# Shaping a minibinder for an FMN reductase-like protein

The target is an NADPH-dependent FMN reductase-like domain-containing protein from Bacillota.

Target sequence: MKALILNGALKEDQELVAVSRFAEEILVQQGYEVDSILLREKEIGECIGCFDCWVKTPGICIINDYGRIIAEKIINSEFVLWLTPIAYGGYSSELKKAMDRIIPLLLPFFKKVQGEVHHKERYEKYPRVSVLGVMEEKDDEREEIFNCLIKRNALNWYNTYGGGILYKGVEGDMKNQLEEQLMLKEGSIC

Starting binder: NRLEEANELIKKLLEKKGTPEGREIAEEAEEFVEELLEENEDDEEMVQVSRFYRVLLYRILEN

Modelled complex:
């Protein structure tokens, strides 16, 4: 089983790099072969809205950089973990840039799912996805915004799109917070 | 349903682009998408979808 960690830490988010190491350890102990990527270290161009991944090269972005590799790794994984600092309730710029480049994994056609409109699937199976945001301390407004983003993504991608918030400043407890968030991914609770 | 009708027209267009039949399908698809936009102008989600289909049609015909 393959797991992919996509870390949207910016330069100022040094602690988020350590979070990915803890997550890797936990997932390895669960039996995953883990690939862990720090997004800011890769050349990932922004999506330019050209539609060529649907019209010219179905399933493949025309921009030949690490964004293509990320999309390929995602569809070949059983579990994907996105890590991000929470900025104003949203994803970091590095994570948002990578997420925009995975649109080729969907068809340009739409259908309704639970009363909402979503792109149709290109592939038979998609990974289970979790998005974990990191905050210094509780902030009800930013947490509400972040949780709404996770819910919208869950509807857009046909797989369980889970997520949660991790709070800094409690060393040692970060591993416990991660274990709780990642334990739901084993499906051990019936 | 209206989304599936649009999907089928666009799929046919992709298969037939560059042919006389494709030209007729493109006109039908453009009219259908404009109807979809007008019928759903109070539904923000459906407006976004209809505009997406319009751009998709343009990109298909450009190539």
């Amino acid at each position: 089983m393959k797991a992919l960690i996509l870390n949207g830490a910016l330069k100022e988010d040094q602690e988020l790099v350590a979070v990915s190491r803890f997550a890797e350890e936990i997932l390895v102990q669960q039996g995953y072969e883990v690939d862990s990527i720090l997004l800011r270290e890769k050349e990932i161009g922004e999506c330019i809205g050209c539609f060529d991944c649907w019209v010219k090269t179905p399933g493949i972005c025309i921009i030949n950089d690490y964004g293509r590799i990320i999309a390929e790794k995602i569809i070949n994984s059983e579990f994907v973990l996105w890590l991000t600092p929470i900025a104003y309730g949203g994803y970091s710029s590095e994570l948002k840039k990578a997420m925009d480049r995975i649109i080729p994994l969907l068809l340009p056609f739409f259908k309704k799912v639970q009363g909402e409109v979503h792109h149709k699937e290109r592939y038979e199976k998609y990974p289970r996805v979790s998005v974990l945001g990191v905050m210094e301390e509780k902030d009800d407004e930013r947490e509400e915004i972040f949780n709404c983003l996770i819910k919208r993504n869950a509807l857009n991608w046909y797989n369980t799109y889970g997520g949660g918030i991790l709070y800094k400043g409690v060393e040692g407890d970060m591993k416990n917070q991660l274990e709780e968030q990642l334990m739901l991914k084993e499906g051990s609770i019936c | 349903n209206r989304l599936e009708e649009a999907n089928e027209l666009i799929k046919k267009l992709l298969e037939k682009k560059g042919t006389p039949e494709g030209r007729e399908i493109a006109e039908e698809a453009e009219e259908f998408v404009e109807e979809l936009l007008e019928e759903n102008e109070d539904d923000e989600e459906m407006v976004q979808v209809s505009r997406f289909y319009r751009v998709l049609l343009y990109r298909i015909l450009e190539n």

Every structure and binding effect here is computed rather than measured.

## Around the target's F110

The first variant changes N to L at position 7 and V to I at position 49, and likely binds far more loosely than its parent, the starting design. In the parent's helix 1, N7 rests on target F109 and hydrogen-bonds to the backbone of F110, a bond leucine's side chain cannot make. Isoleucine might also crowd the spot where V49, in helix 3, meets target F110 and V117. No reliable complex emerges to settle it.

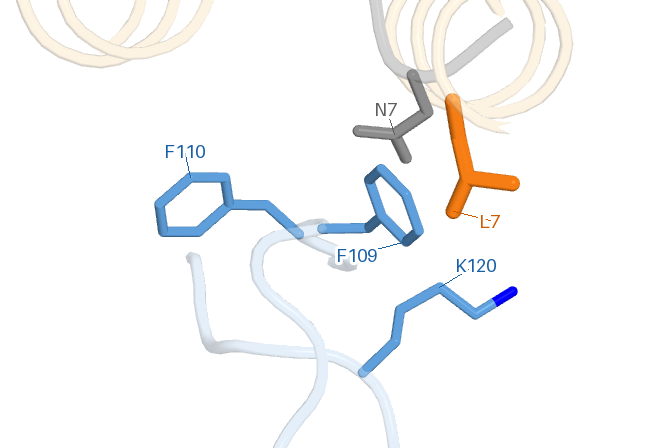
N to L at position 7 near target F109, F110 and K120, with the old side chain gray, the new one orange and target residues blue. These views use one predicted model apiece and draw its polar contacts as dashes; the text goes by what most predictions agree on, which may be fewer bonds.

With Q to R at position 48, V to I at 49 and F to M at 52, modeling suggests a large loss of affinity. Binder Q48 has no lasting contact, but F52 nestles among target F51, W54, P108, F110 and H119. Flexible methionine may be a poor stand-in for a flat ring among so many rings.

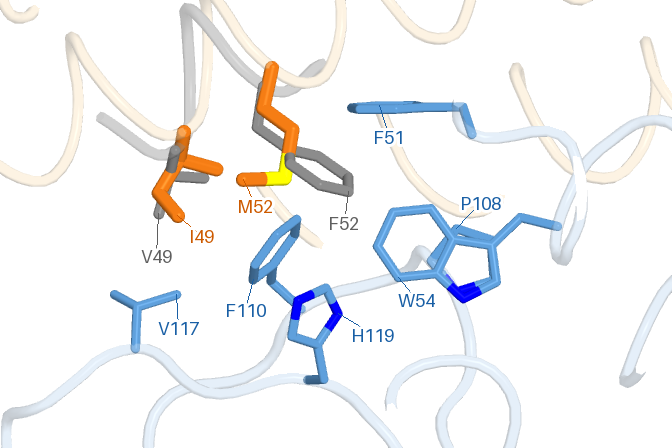
F to M at position 52 and V to I at 49, with target F51, W54, P108, F110 and H119.

A variant with E to V at position 45, F to T at 52 and R to Y at 59 ranks far below the parent in predicted binding. Threonine is probably too small to replace binder F52. The parent's E45 hydrogen-bonds to the backbone of target V117 and its R59 leans on target F51, so several contacts are at stake together.

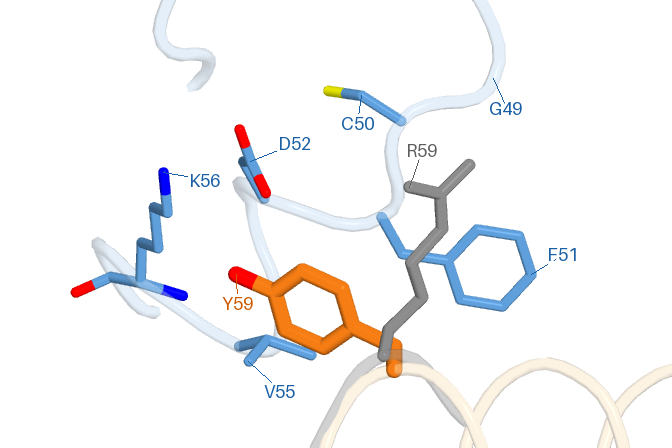
R to Y at position 59, overlaid on the parent's pose near target F51, D52 and V55.

## Helix 1 and the target's F109

Changing K to Y at position 11 and L to V at 14 impairs predicted binding. Tyrosine keeps lysine's contact with target F109 and removes a positive charge near target K120. However, L14 grazes F109 and the shorter valine loses touch, which may outweigh any relief.

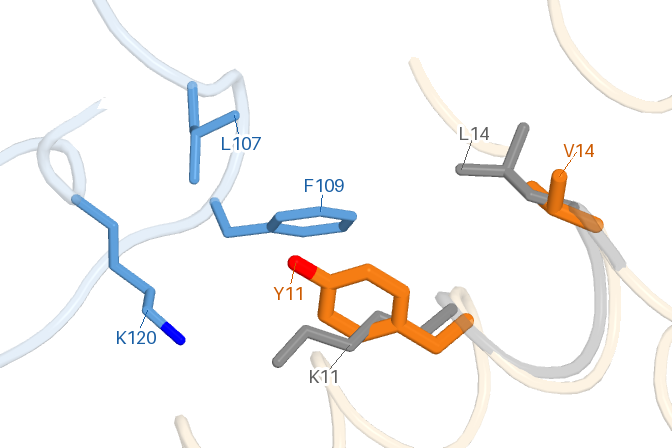
K to Y at position 11 and L to V at 14, with target L107, F109 and K120.

Next come N to Y at position 7, L to Q at 14 and E to R at 45, giving a binder that is likely far looser. Arginine might seem a good partner for target E116, but this variant replaces both N7 and E45, whose bonds to the target backbone plausibly hold the helices in register.

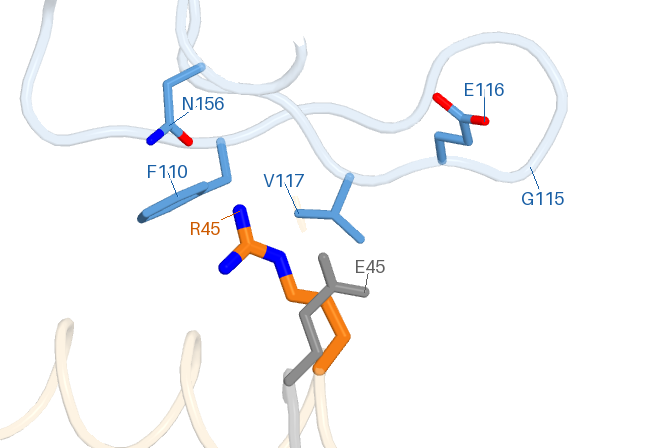
E to R at position 45, with target F110, E116 and V117.

## The two ends of helix 3

With V to Q at position 55 and N to Q at 63, the modeled binder gains affinity and becomes the new parent. Q55 still lies against target F51, while the longer Q63 reaches target V55 as well as K56. Binder K17 gains a hydrogen bond to the backbone of target V55, and binder R59 gains one to the backbone of C50 plus a salt bridge with D52. E45 also no longer sits close to the like charge of target E116. The pair may let the binder seat better, though neither substitution is tested alone.

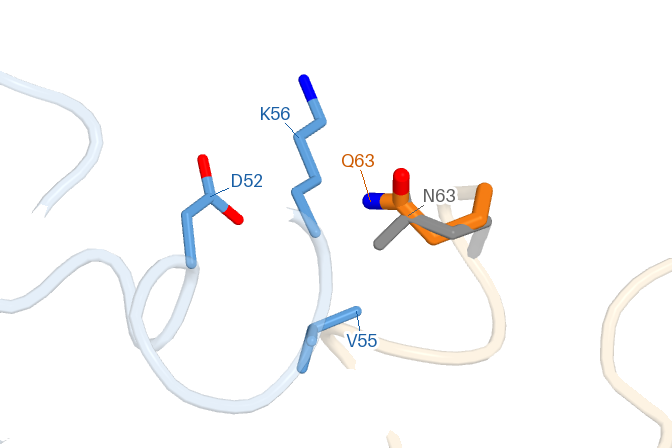
N to Q at position 63, with target D52, V55 and K56.

The variant with K to E at position 11 and L to F at 36 ranks about level with the parent in predicted binding and is set aside. Glutamate touches target F109 as lysine does, and position 36 stays off the interface. Binder E4 pairs with target K120 and L14 settles onto F109, while L3 loses target V117.

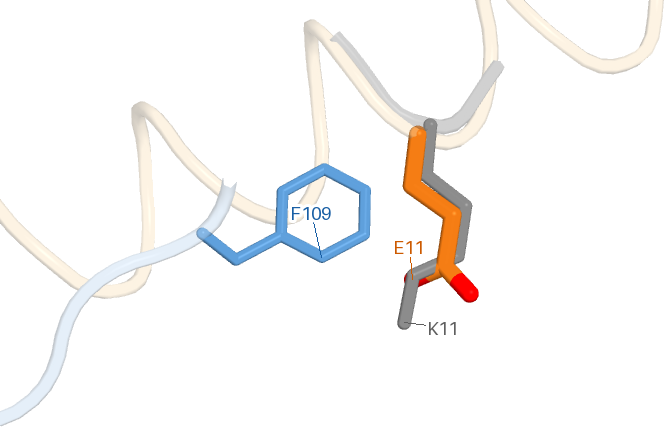
K to E at position 11, beside target F109.

Combining E to I at position 45, L to S at 56 and Q to A at 63 sharply weakens predicted binding. Isoleucine has no carboxylate to offer the backbone of target V117. Serine and alanine likely leave gaps where L56 covers target F51 and P108 and where Q63 meets target V55 and K56.

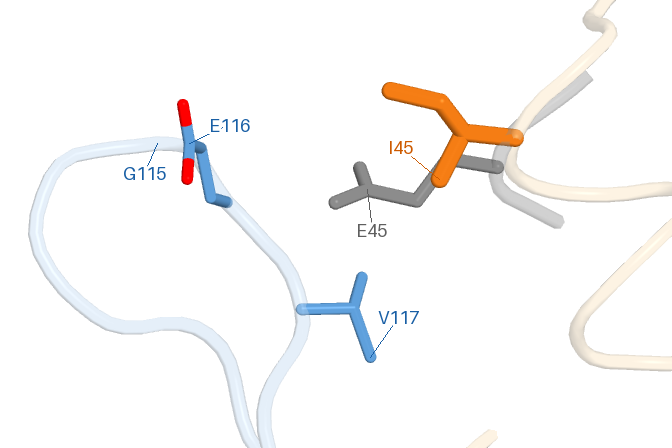
E to I at position 45, overlaid on the parent's pose near target G115, E116 and V117.

Q to R at position 48 with E to Q at 62 is likely on par with the parent, which stays. The long arginine adds a hydrogen bond to the backbone of target V117, and binder E4 pairs with target K120, while position 62 makes no stable contact. Extra contacts do not guarantee a better prediction.

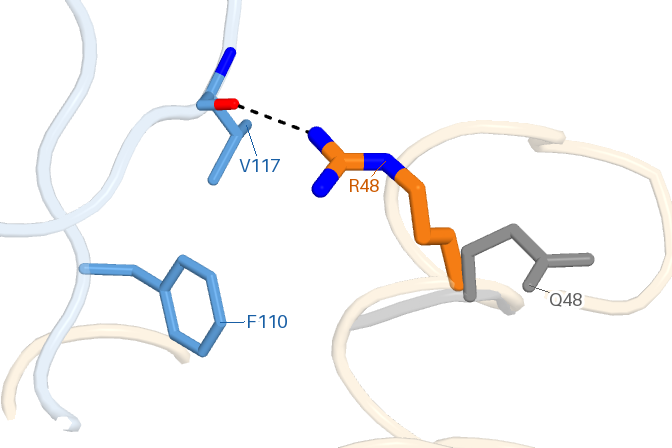
Q to R at position 48, with target F110 and V117.

After K to R at position 17, L to P at 56 and R to Y at 59, modeling suggests much lower affinity. Proline tends to break helices, and here it replaces a leucine lying on target F51. Tyrosine cannot reproduce R59's salt bridge with target D52, and K17's backbone bond may suffer too.

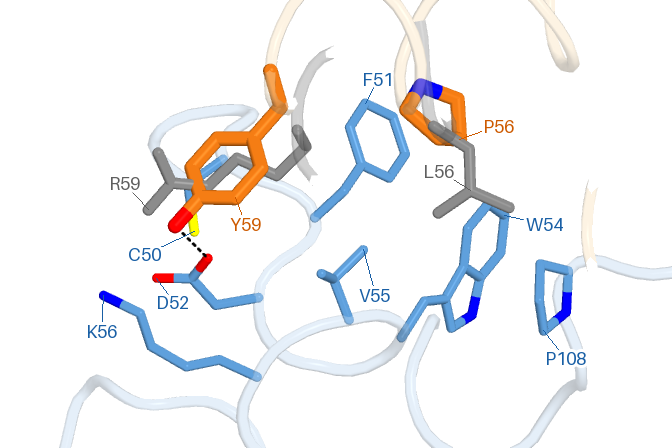
R to Y at position 59 and L to P at 56, with target C50, F51, D52 and P108.

## Across both binding helices

A variant with L to D at position 3, E to I at 45 and Q to N at 63 ranks far lower in predicted binding. Aspartate puts a charge where L3 rests against target K111 and V117. E45's bonding group is again gone, and asparagine may fall short of target V55.

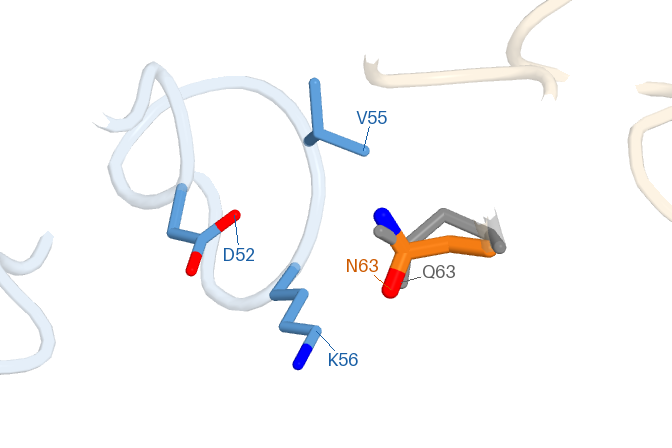
Q to N at position 63, with target D52, V55 and K56.

Pairing N to L at position 7 with F to M at 52 greatly impairs predicted binding. Both are hydrophobic replacements, yet one gives up the bond to target F110's backbone and the other removes the ring from the target's aromatic cluster. Either could account for the drop.

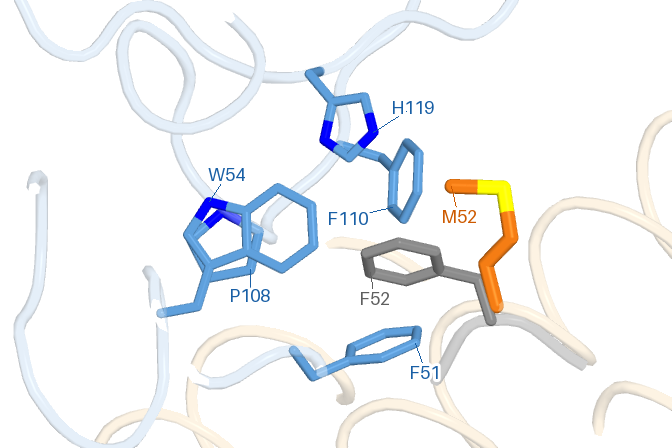
F to M at position 52, overlaid on the parent's pose among target F51, W54, P108, F110 and H119.

With N to R at position 7, K to T at 17 and L to M at 56, the binder is likely far looser. Arginine is probably too long to mimic N7, and threonine too short to reach target V55 as K17 does. Methionine is a mild change beside target F51, but its own effect is unknown.

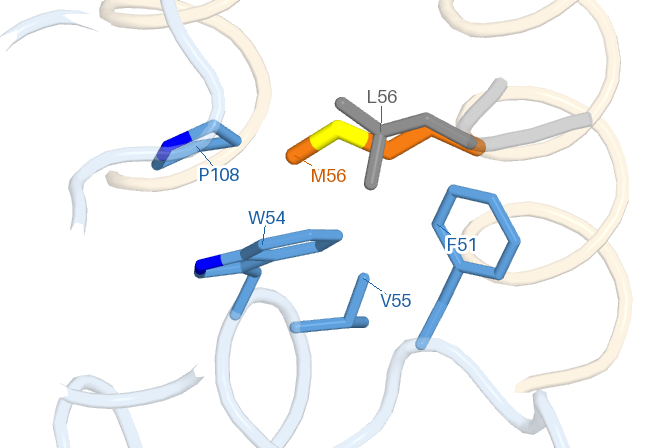
L to M at position 56, with target F51, W54, V55 and P108.

## The rim and the residues behind it

Modeling suggests that L to I at position 9, K to E at 11 and K to R at 12 together raise affinity, and this variant becomes the parent. Binder E11 and L14 lie on target F109 and K17 now rests against target V55, though L3 loses V117. Positions 9 and 12 make no lasting target contact, and E11 appeared earlier without a gain, so the contacts leave this result largely unexplained.

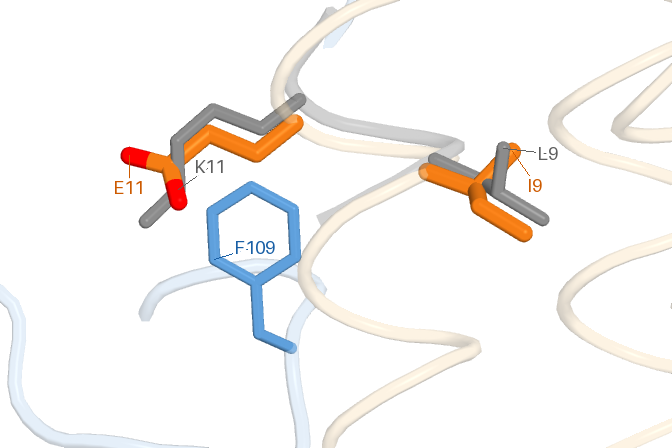
K to E at position 11 and L to I at 9, with target F109.

The variant with L to A at position 37, Q to R at 48 and S to A at 50 ranks above its parent in predicted binding and is kept. R48 again bonds to the backbone of target V117, but that brought no gain before. The alanines sit off the interface and might help indirectly, since alanine favors helices.

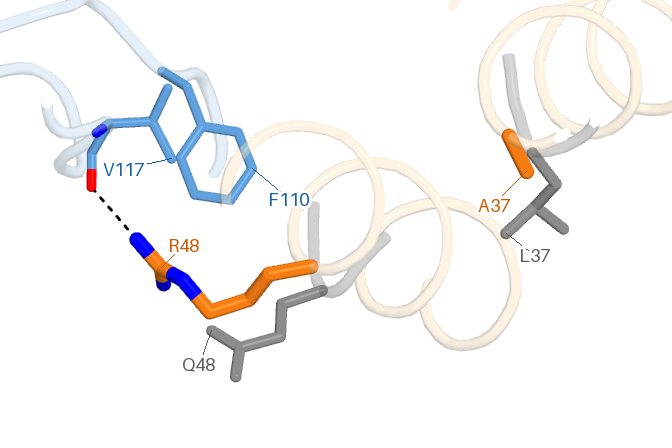
Q to R at position 48 and L to A at 37, with target F110 and V117.

## The whole interface

That variant is the best overall, with a confidently modeled interface and predicted binding far better than the start. It carries I9, E11, R12, A37, R48, A50, Q55 and Q63.

Final binder: NRLEEANEIIERLLEKKGTPEGREIAEEAEEFVEELAEENEDDEEMVRVARFYRQLLYRILEQ

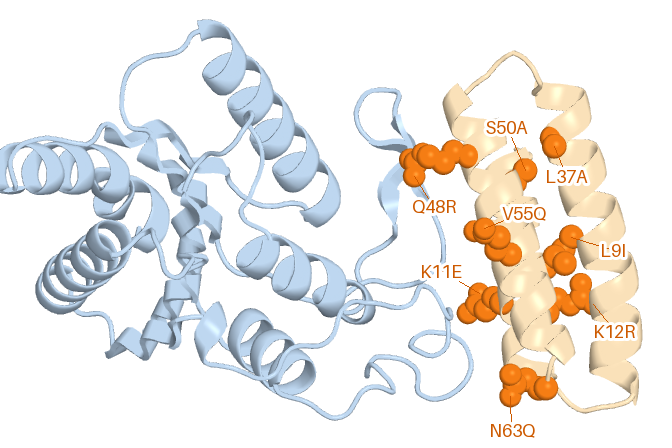
The final complex, with the target pale blue, the binder pale orange and side chains that differ from the start as orange spheres.

The predictions favor a nonpolar core: an aromatic ring at binder position 52, with V49, Y53 and L56 covering target F110 and F51. On helix 1, I10 and a leucine-sized residue at 14 cover target F109, while position 11 accepts either charge.

Around that core, they favor polar side chains that reach the target backbone: N7 to F110, E45 and R48 to V117, and R59 to C50, with its salt bridge to D52. Glutamines at 55 and 63 are favored as a pair.

They argue against replacing binder N7, E45, F52, L56 or R59, and especially against proline within helix 3. Every variant altering one of these five fares far worse in the models, though always alongside other substitutions, so their individual importance remains an inference.